# Designing a nanobody against a Nocardia Asp23/Gls24 protein

The target is an Asp23/Gls24 family envelope stress response protein from Nocardia.

Target sequence: MSAPAEAGGSAPVPSSSSILSADEFRGRTTVSERAVRRLAARAACEVDGVAASPEVSARVVGDTAVLRARVPIVYPMPVAAVTDACRDHLMRRTHELSGLVVPRVDIDVSELVNPVEAARSVR

Starting nanobody (VHH), numbered sequentially along the chain: QVQLQESGGGLVQAGGSLRLSCAASGSTISGDTVGWYRQAPGKQREFVAISFGEDTIYAGSVKGRFTISRDNAKNTVYLQMNSLEPEDTAVYYCNVRRGNRDYWGQGTQVTVSA

Co-folded model of the target and the binder:
């Protein structure tokens, strides 16, 4: 049994994979910060030039979420263009999927990934 | 490197309209996320509207009454406020977000009397 997790449980815990769409969200279910983190991380992967495993943190206040993402970028894609596209996509897509307004997304580049070297190291 | 100046605030009766303007100087803002926020006395600054790419998003309390727009030729952002209510009374701030950086105006007061 989880503690009163809403108050003190901030540890990463596997969240339900049943992230609600915007239509399912309306008036029926509160979207948790964990759910927002998961759907935003998957949304970041949809952006051309974002490599695997972006990490997203989220702070939800009322109907608003602020996101910070650590995003690996495929070399030699143009970094500024990829981060701008990712920011816009996360603002739009997280709103579509969660119903929350996302007025701010900060993007930090976590690494540049060379897909040729990554492919060579696959076992 | 972007300076923002709001104008168009004032006193208006409930049910009235105002248009706020935010003139940007120093560089063009056509590629940036632009928005409006407001702060009533004793409350936290809250989101009102943003425009980014071809999209706009509004706070639920203003949707259908407020419209954000921009005129890239004038480097200016607007907020058309219709059907104003006393609860809309606040200082309204223009915001431009470029990358992870925010630029803020000084704010313009909007007061809606009953």
């Amino acid at each position: 049994m989880s503690a009163p997790a809403e108050a003190g449980g901030s540890a990463p815990v596997p969240s339900s994979s049943s992230i609600l769409s915007a239509d399912e969200f309306r008036g029926r279910t509160t979207v948790s910060e964990r759910a927002v983190r998961r759907l935003a991380a998957r949304a970041a992967c949809e952006v051309d030039g974002v490599a695997a495993s972006p990490e997203v943190s989220a702070r939800v206040v009322g109907d608003t979420a602020v996101l910070r993402a650590r995003v690996p970028i495929v070399y030699p894609m143009p970094v500024a263009a990829v981060t701008d596209a990712c920011r816009d996509h996360l603002m739009r897509r997280t709103h579509e999927l969660s119903g929350l307004v996302v007025p701010r997304v900060d993007i930090d580049v976590s690494e540049l990934v060379n897909p040729v070297e990554a492919a060579r190291s696959v076992r | 490197q972007v300076q923002l100046q709001e104008s168009g605030g004032g006193l208006v009766q409930a049910g009235g309209s105002l248009r706020l303007s935010c003139a940007a100087s120093g560089s063009t803002i056509s590629g940036d996320t632009v928005g409006w926020y407001r702060q009533a006395p004793g409350k936290q600054r809250e989101f009102v509207a943003i425009s980014f790419g071809e999209d706009t998003i509004y706070a639920g309390s203003v949707k259908g009454r407020f419209t954000i727009s921009r005129d890239n030729a004038k480097n200016t952002v607007y907020l058309q406020m219709n059907s104003l209510e006393p609860e809309d009374t606040a200082v309204y701030y223009c915001n431009v977000r470029r990358g992870n950086r925010d630029y803020w105006g000084q704010g313009t007061q909007v007061t809606v009397s009953a």

Every structure and binding outcome here is a model's prediction, and none comes from an experiment.

## CDR3 and the edge of CDR2

Problem: Step 1 changes the binder's G to P at position 99, in CDR3. The backbone of G99 forms a hydrogen bond with target R87. How does proline fare here?

Solution: By the model, the variant is far less likely to bind, so the starting design remains the incumbent, the best design so far. No reliable bound arrangement emerges. Proline restricts the backbone and probably prevents the loop shape that glycine allows beside R87.

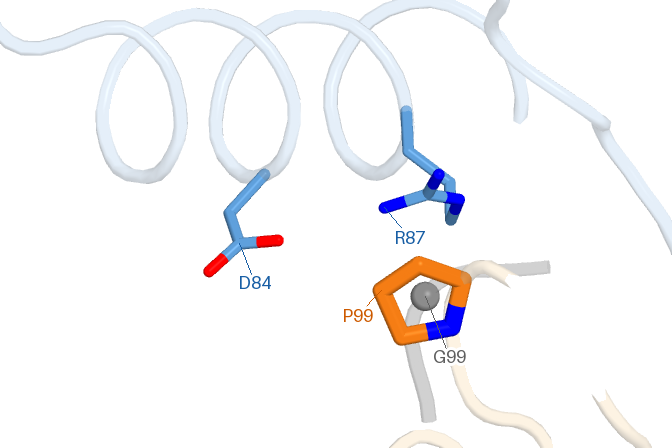
G to P at position 99 is overlaid on the earlier pose, with the old residue gray, the new one orange, and target D84 and R87 blue. Dashes in these pictures mark polar contacts in a single prediction; only those that persist from model to model count as bonds in the text.

Problem: Step 2 combines Y to T at position 58, in CDR2, with D to W at position 102, in CDR3. Binder Y58 only grazes target V101, while D102 forms a salt bridge with target R104. What follows?

Solution: Predicted binding becomes much less likely, and both changes are dropped. The model cannot place the variant with confidence. Losing an acidic partner for R104 is a plausible cause, but the change at position 58 could also contribute.

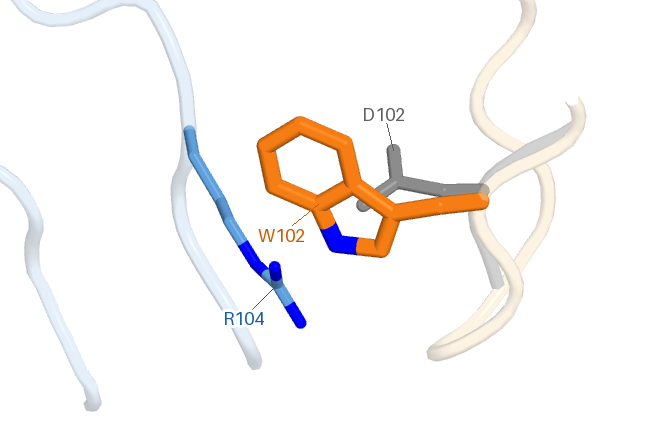
D to W at position 102 is shown on the earlier pose beside target R104.

Problem: Step 3 makes two CDR3 changes, R to Q at position 97 and N to I at position 100. Binder R97 forms a salt bridge with target D106 and rests against R104, close to the positive charges of both R104 and R87. Binder N100 lies against target D106 and hydrogen bonds to R87 and the backbone of I107. What is the net effect?

Solution: The pair is far less likely to bind in the model, and the incumbent stays. No dependable pose is found. Any relief from charge repulsion seems outweighed by lost polar contacts, though the two changes cannot be separated.

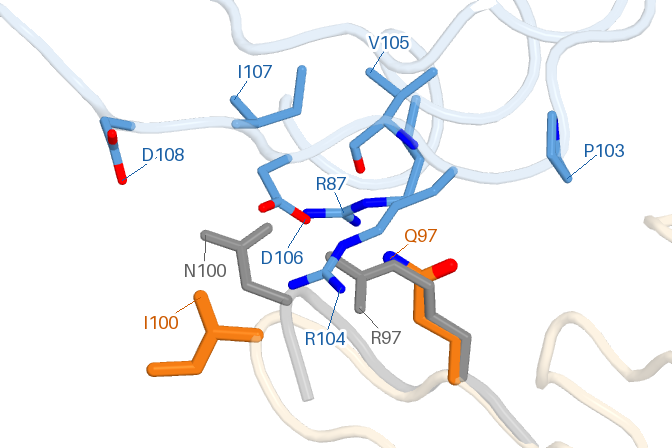
R to Q at position 97 and N to I at position 100 are overlaid on the earlier pose near target R87, R104, D106 and I107.

## The loops facing the target helix

Problem: Step 4 changes F to L at position 52, in CDR2. Binder F52 lies against D88, M91 and R92 on the target helix. How does another hydrophobic residue compare?

Solution: The model rates it much less likely to bind, so F52 stays. The variant has no convincing pose. Hydrophobicity alone is apparently insufficient, and a flat ring may fit this surface better than branched leucine.

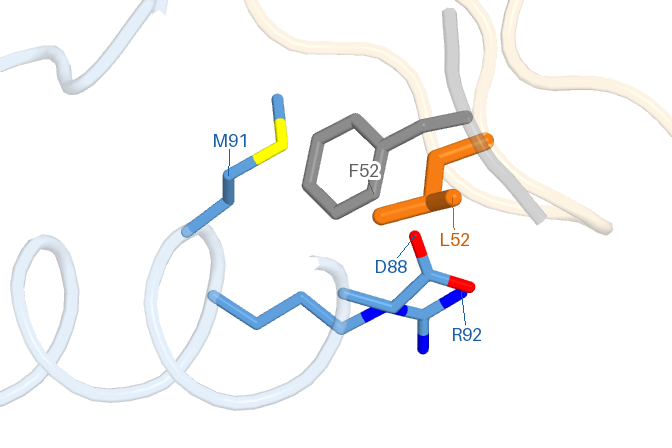
F to L at position 52 is shown with target D88, M91 and R92.

Problem: Step 5 pairs T to S at position 33, in CDR1, with G to S at position 53, in CDR2. Binder T33 brushes target D88 and M91, and G53 makes no lasting contact. What do the two serines do?

Solution: This design is more likely to bind, by the model, and becomes the incumbent. Binder S53 forms a hydrogen bond with target D88, while S33 has no consistent partner. A small hydroxyl group suits a carboxylate, so the new bond may explain the gain, although neither change is tested alone.

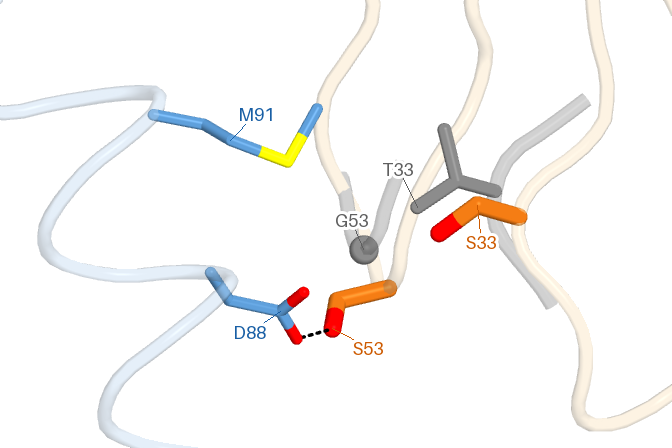
T to S at position 33 and G to S at position 53 appear with target D88 and M91.

## CDR3 along the target strand, with CDR2 alongside

Problem: Step 6 changes the binder's N to L at position 100. N100 still touches target D106 and hydrogen bonds to R87 and the I107 backbone. What happens with a nonpolar side chain of similar size?

Solution: Binding is predicted to be far less likely, and N100 is kept. The model settles on no trustworthy complex. Leucine's side chain cannot form hydrogen bonds, which suggests that asparagine's amide does more than fill space.

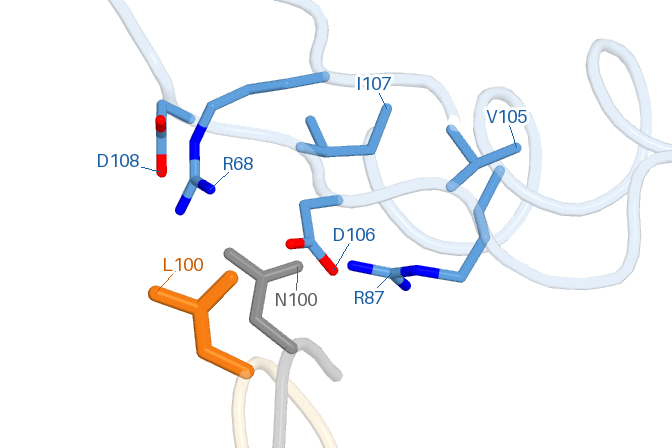
N to L at position 100 is set on the earlier pose near target R87, D106 and I107.

Problem: Step 7 tries N to Y at position 100, replacing the binder's amide link to target R87 and I107 with a ring bearing a hydroxyl. How does it fare?

Solution: The incumbent holds, as the model finds this variant much less likely to bind. Its placement is uncertain. Tyrosine can form hydrogen bonds, but its hydroxyl probably sits too far out to replace a compact amide that both donates and accepts.

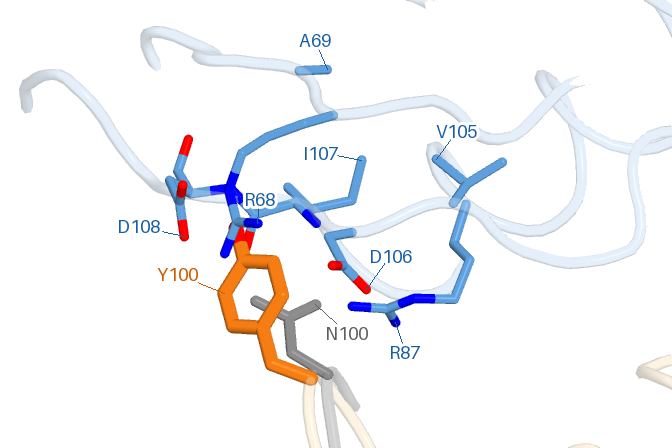
N to Y at position 100 is overlaid on the earlier pose among target R68, R87, D106 and I107.

Problem: Step 8 changes the binder's R to K at position 97. R97 rests on target R104 and forms a salt bridge with D106. What does exchanging one positive residue for another do?

Solution: It makes the design far less likely to bind in the model, so R97 remains. No reliable pose appears. Charge alone seems inadequate, and arginine's reach and flat guanidinium group may be what let it lie on R104 while bonding to D106.

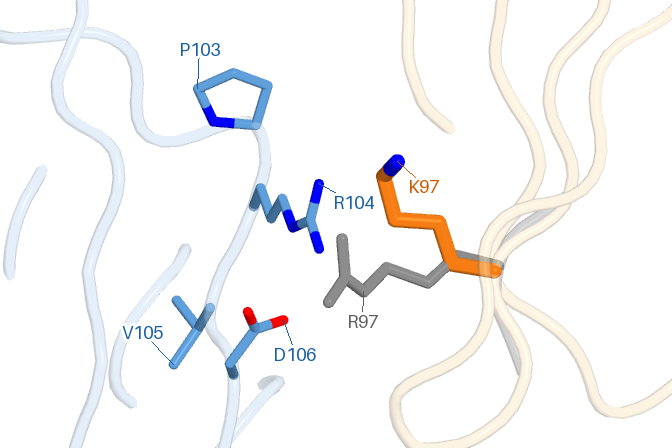
R to K at position 97 is shown on the earlier pose with target P103 through D106.

Problem: Step 9 combines I to Y at position 57, in CDR2, with R to Y at position 97. Binder I57 sits against target V101, and R97 engages target R104 and D106. How do two tyrosines compare?

Solution: The model judges the variant less likely to bind, and neither change is kept. The pose shifts, and binder Y57 touches target H95 and V101. Binder Y97 lies against target R104 and V105 and hydrogen bonds to D106 and the V105 backbone. These contacts may not repay the loss of the salt bridge and of binder I50's contact with target M91.

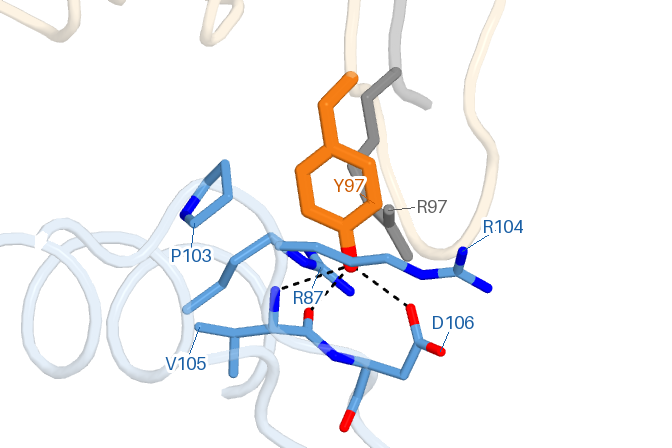
R to Y at position 97 appears with target R87, R104, V105 and D106.

Problem: Step 10 joins S to H at position 53 with N to L at position 100. Binder S53 hydrogen bonds to target D88, and N100 to target R87 and I107. What is the result?

Solution: Modelled binding is much less likely, and the incumbent is unchanged. No clear complex forms. Leucine at position 100 already does comparable damage alone, so this step says little about histidine at position 53.

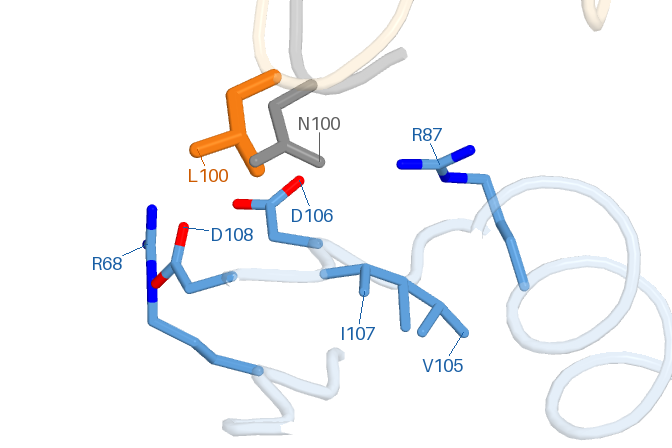
N to L at position 100 is laid onto the earlier pose beside target R87 and V105 through D108.

Problem: Step 11 changes the binder's R to L at position 97. R97 pairs with target D106 but also sits near the like charges of target R87 and R104. How does an uncharged side chain do?

Solution: Leucine leaves the design far less likely to bind, by the model, and is discarded. There is no dependable pose to inspect. Leucine removes the repulsion but offers D106 no polar partner, which probably matters more.

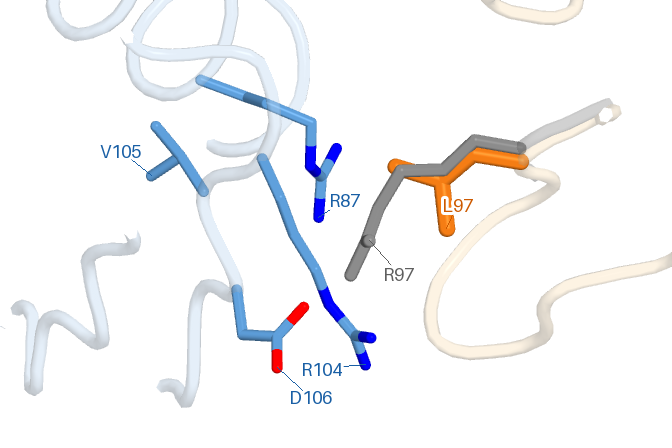
R to L at position 97 is overlaid on the earlier pose near target R87, R104 and D106.

Problem: Step 12 makes F to E at position 52 and R to Y at position 97. In the incumbent, F52 rests against target D88 and M91, and R97 contacts target R104 and D106. What does the model predict?

Solution: It predicts a design much less likely to bind, so both changes are set aside. The binder finds no well-defined position. Glutamate would put a negative charge beside D88 and remove the ring from M91, though losing R97 may share the blame.

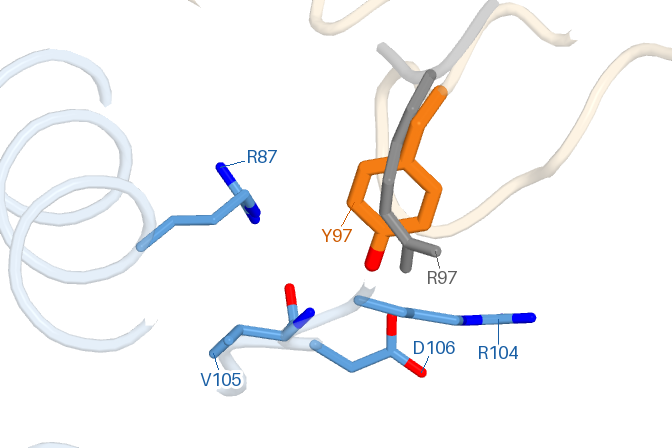
R to Y at position 97 is placed on the earlier pose with target R87, R104, V105 and D106.

Problem: Step 13 couples D to N at position 55, in CDR2, with R to E at position 97. Binder D55 forms a salt bridge with target R92. R97 forms one with target D106, near positive R87 and R104. How do the altered charges play out?

Solution: The variant is far less likely to bind according to the model, and the incumbent stands. No pose is convincing. Both original salt bridges are given up, and glutamate may be repelled by D106 despite the nearby arginines. The cost of changing D55 alone is unknown.

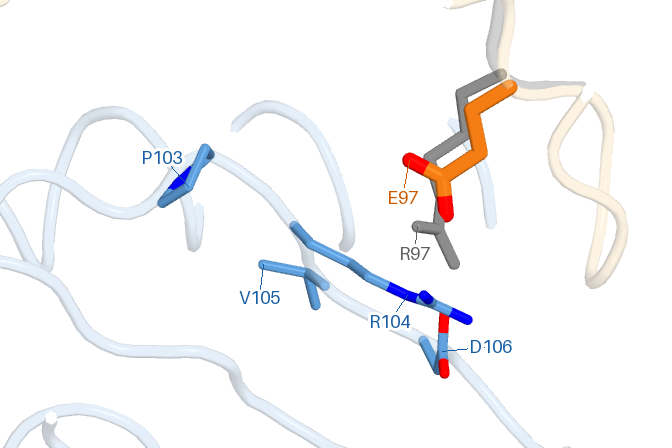
R to E at position 97 is shown on the earlier pose beside target P103 through D106.

Problem: Step 14 changes the binder's R to W at position 97, where arginine lies on target R104 and pairs with D106. What does a large, flat side chain do?

Solution: Binding becomes much less likely in the model, and R97 is retained. The complex is not confidently predicted. Tryptophan could stack on an arginine, but it has no charge for D106 and may be too bulky here.

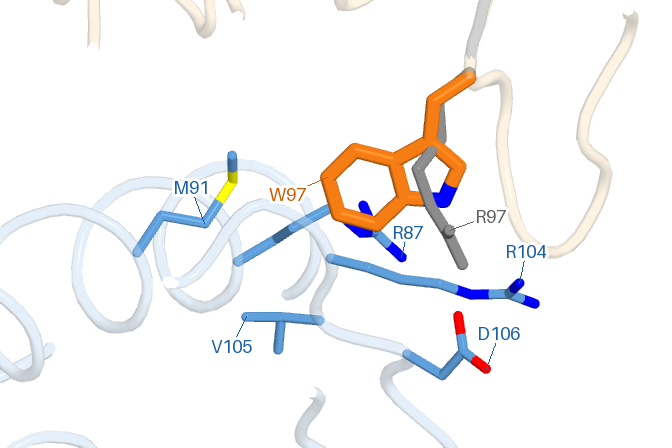
R to W at position 97 is overlaid on the earlier pose among target R87, M91, R104 and D106.

Problem: Step 15 combines S to H at position 53 with R to K at position 97. Binder S53 hydrogen bonds to target D88, and R97 bridges to target D106. How does this pair fare?

Solution: The model finds it far less likely to bind, and neither change carries forward. No reliable arrangement results. Lysine alone has a similar effect in step 8, so it could account for the whole loss.

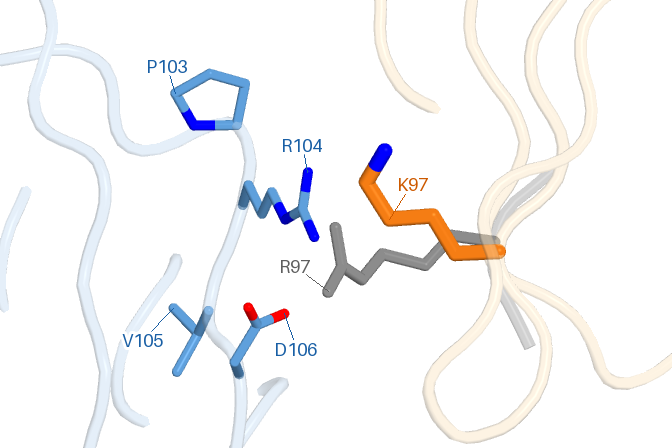
R to K at position 97 is set on the earlier pose near target R104, V105 and D106.

## CDR2 between the target helix and loop

Problem: Step 16 changes the binder's F to H at position 52. F52 lies against target D88 and M91. What does a smaller, polar ring do?

Solution: By the model, the design is more likely to bind, and it becomes the incumbent. Binder H52 keeps the contact with target M91 and adds a hydrogen bond to D88, although binder I50 no longer rests on M91. Histidine seems to suit this mixed surface because it keeps the flat ring that leucine and glutamate lack while giving the carboxylate a donor.

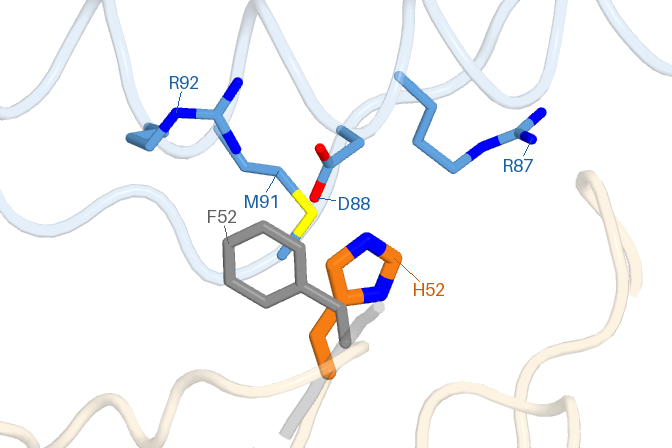
F to H at position 52 appears with target R87, D88, M91 and R92.

Problem: Step 17 makes I to D at position 57 and Y to F at position 58. Binder I57 now only skims target M91, V101 and V102, and Y58 grazes V101. What comes of changing these light contacts?

Solution: Predicted binding is much less likely, so the incumbent stays. The model gives no secure placement. A charged aspartate beside hydrophobic target residues is the likelier cause, but losing the hydroxyl at position 58 is not tested separately.

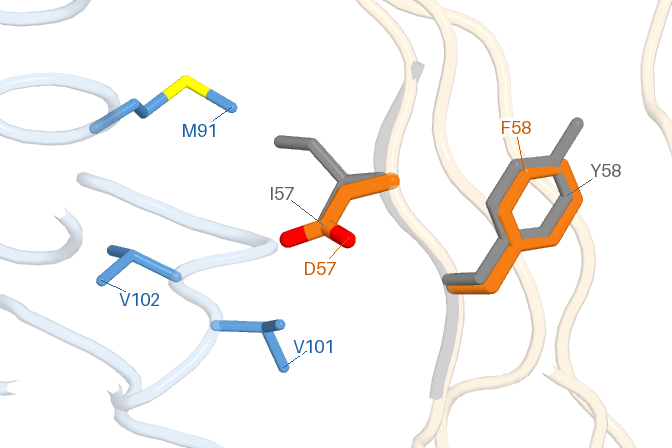
I to D at position 57 and Y to F at position 58 are overlaid on the earlier pose near target M91, V101 and V102.

Problem: Step 18 makes I to F at position 57 and Y to I at position 58. Both old binder residues lightly touch target V101, and I57 also brushes M91 and V102. How does this combination do?

Solution: The variant is more likely to bind in the model and takes over as the incumbent. The pose shifts, with binder F57 resting against target H95 and V101 while I58 only grazes V101. Two contacts missing from the previous incumbent return: the salt bridge from R97 to target D106 and the backbone hydrogen bond from G99 to target R87. Binder N100 loses a hydrogen bond to target D108. The larger ring probably fills the patch better, though the gain belongs to the pair.

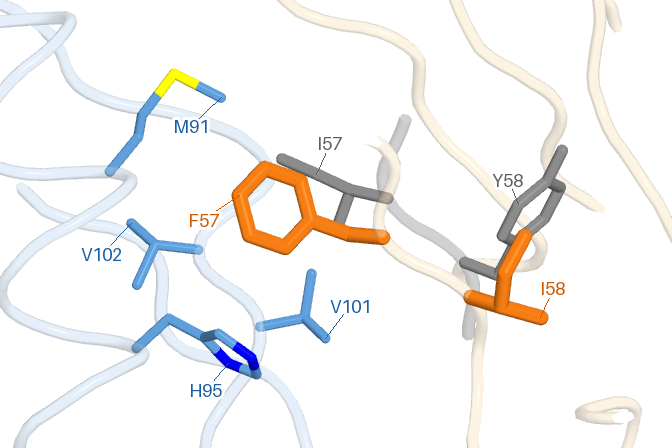
I to F at position 57 and Y to I at position 58 are shown with target M91, H95, V101 and V102.

## The whole interface

The best design comes from step 18 and carries S33, H52, S53, F57 and I58. By the model, it is far more likely to bind than the starting nanobody, and its interface is predicted with moderate confidence.

Final sequence: QVQLQESGGGLVQAGGSLRLSCAASGSTISGDSVGWYRQAPGKQREFVAISHSEDTFIAGSVKGRFTISRDNAKNTVYLQMNSLEPEDTAVYYCNVRRGNRDYWGQGTQVTVSA

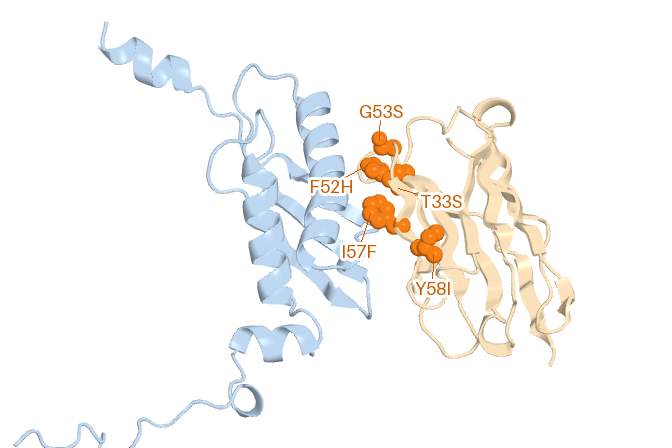
The final complex shows the target in pale blue and the binder in pale orange, with side chains that differ from the start as orange spheres.

Along the target strand and nearby R87, the predictions favor keeping three CDR3 residues: R97 for target R104 and D106, flexible G99 for R87, and the compact amide of N100 for R87 and the I107 backbone. At the helix, they favor a polar ring at binder position 52 for target D88 and M91, and a small hydrogen bond donor at 53 for D88, with acidic D55 retained opposite target R92. Around target H95, V101 and P103, they favor hydrophobic contact from binder F47, I50 and F57, the last tested only together with I58.

The predictions argue against proline at binder position 99, leucine at 52, and replacing R97 or N100, even with residues of similar charge or size. On weaker evidence from paired changes, they also disfavor acidic residues at 52 and 57 and tryptophan at 102.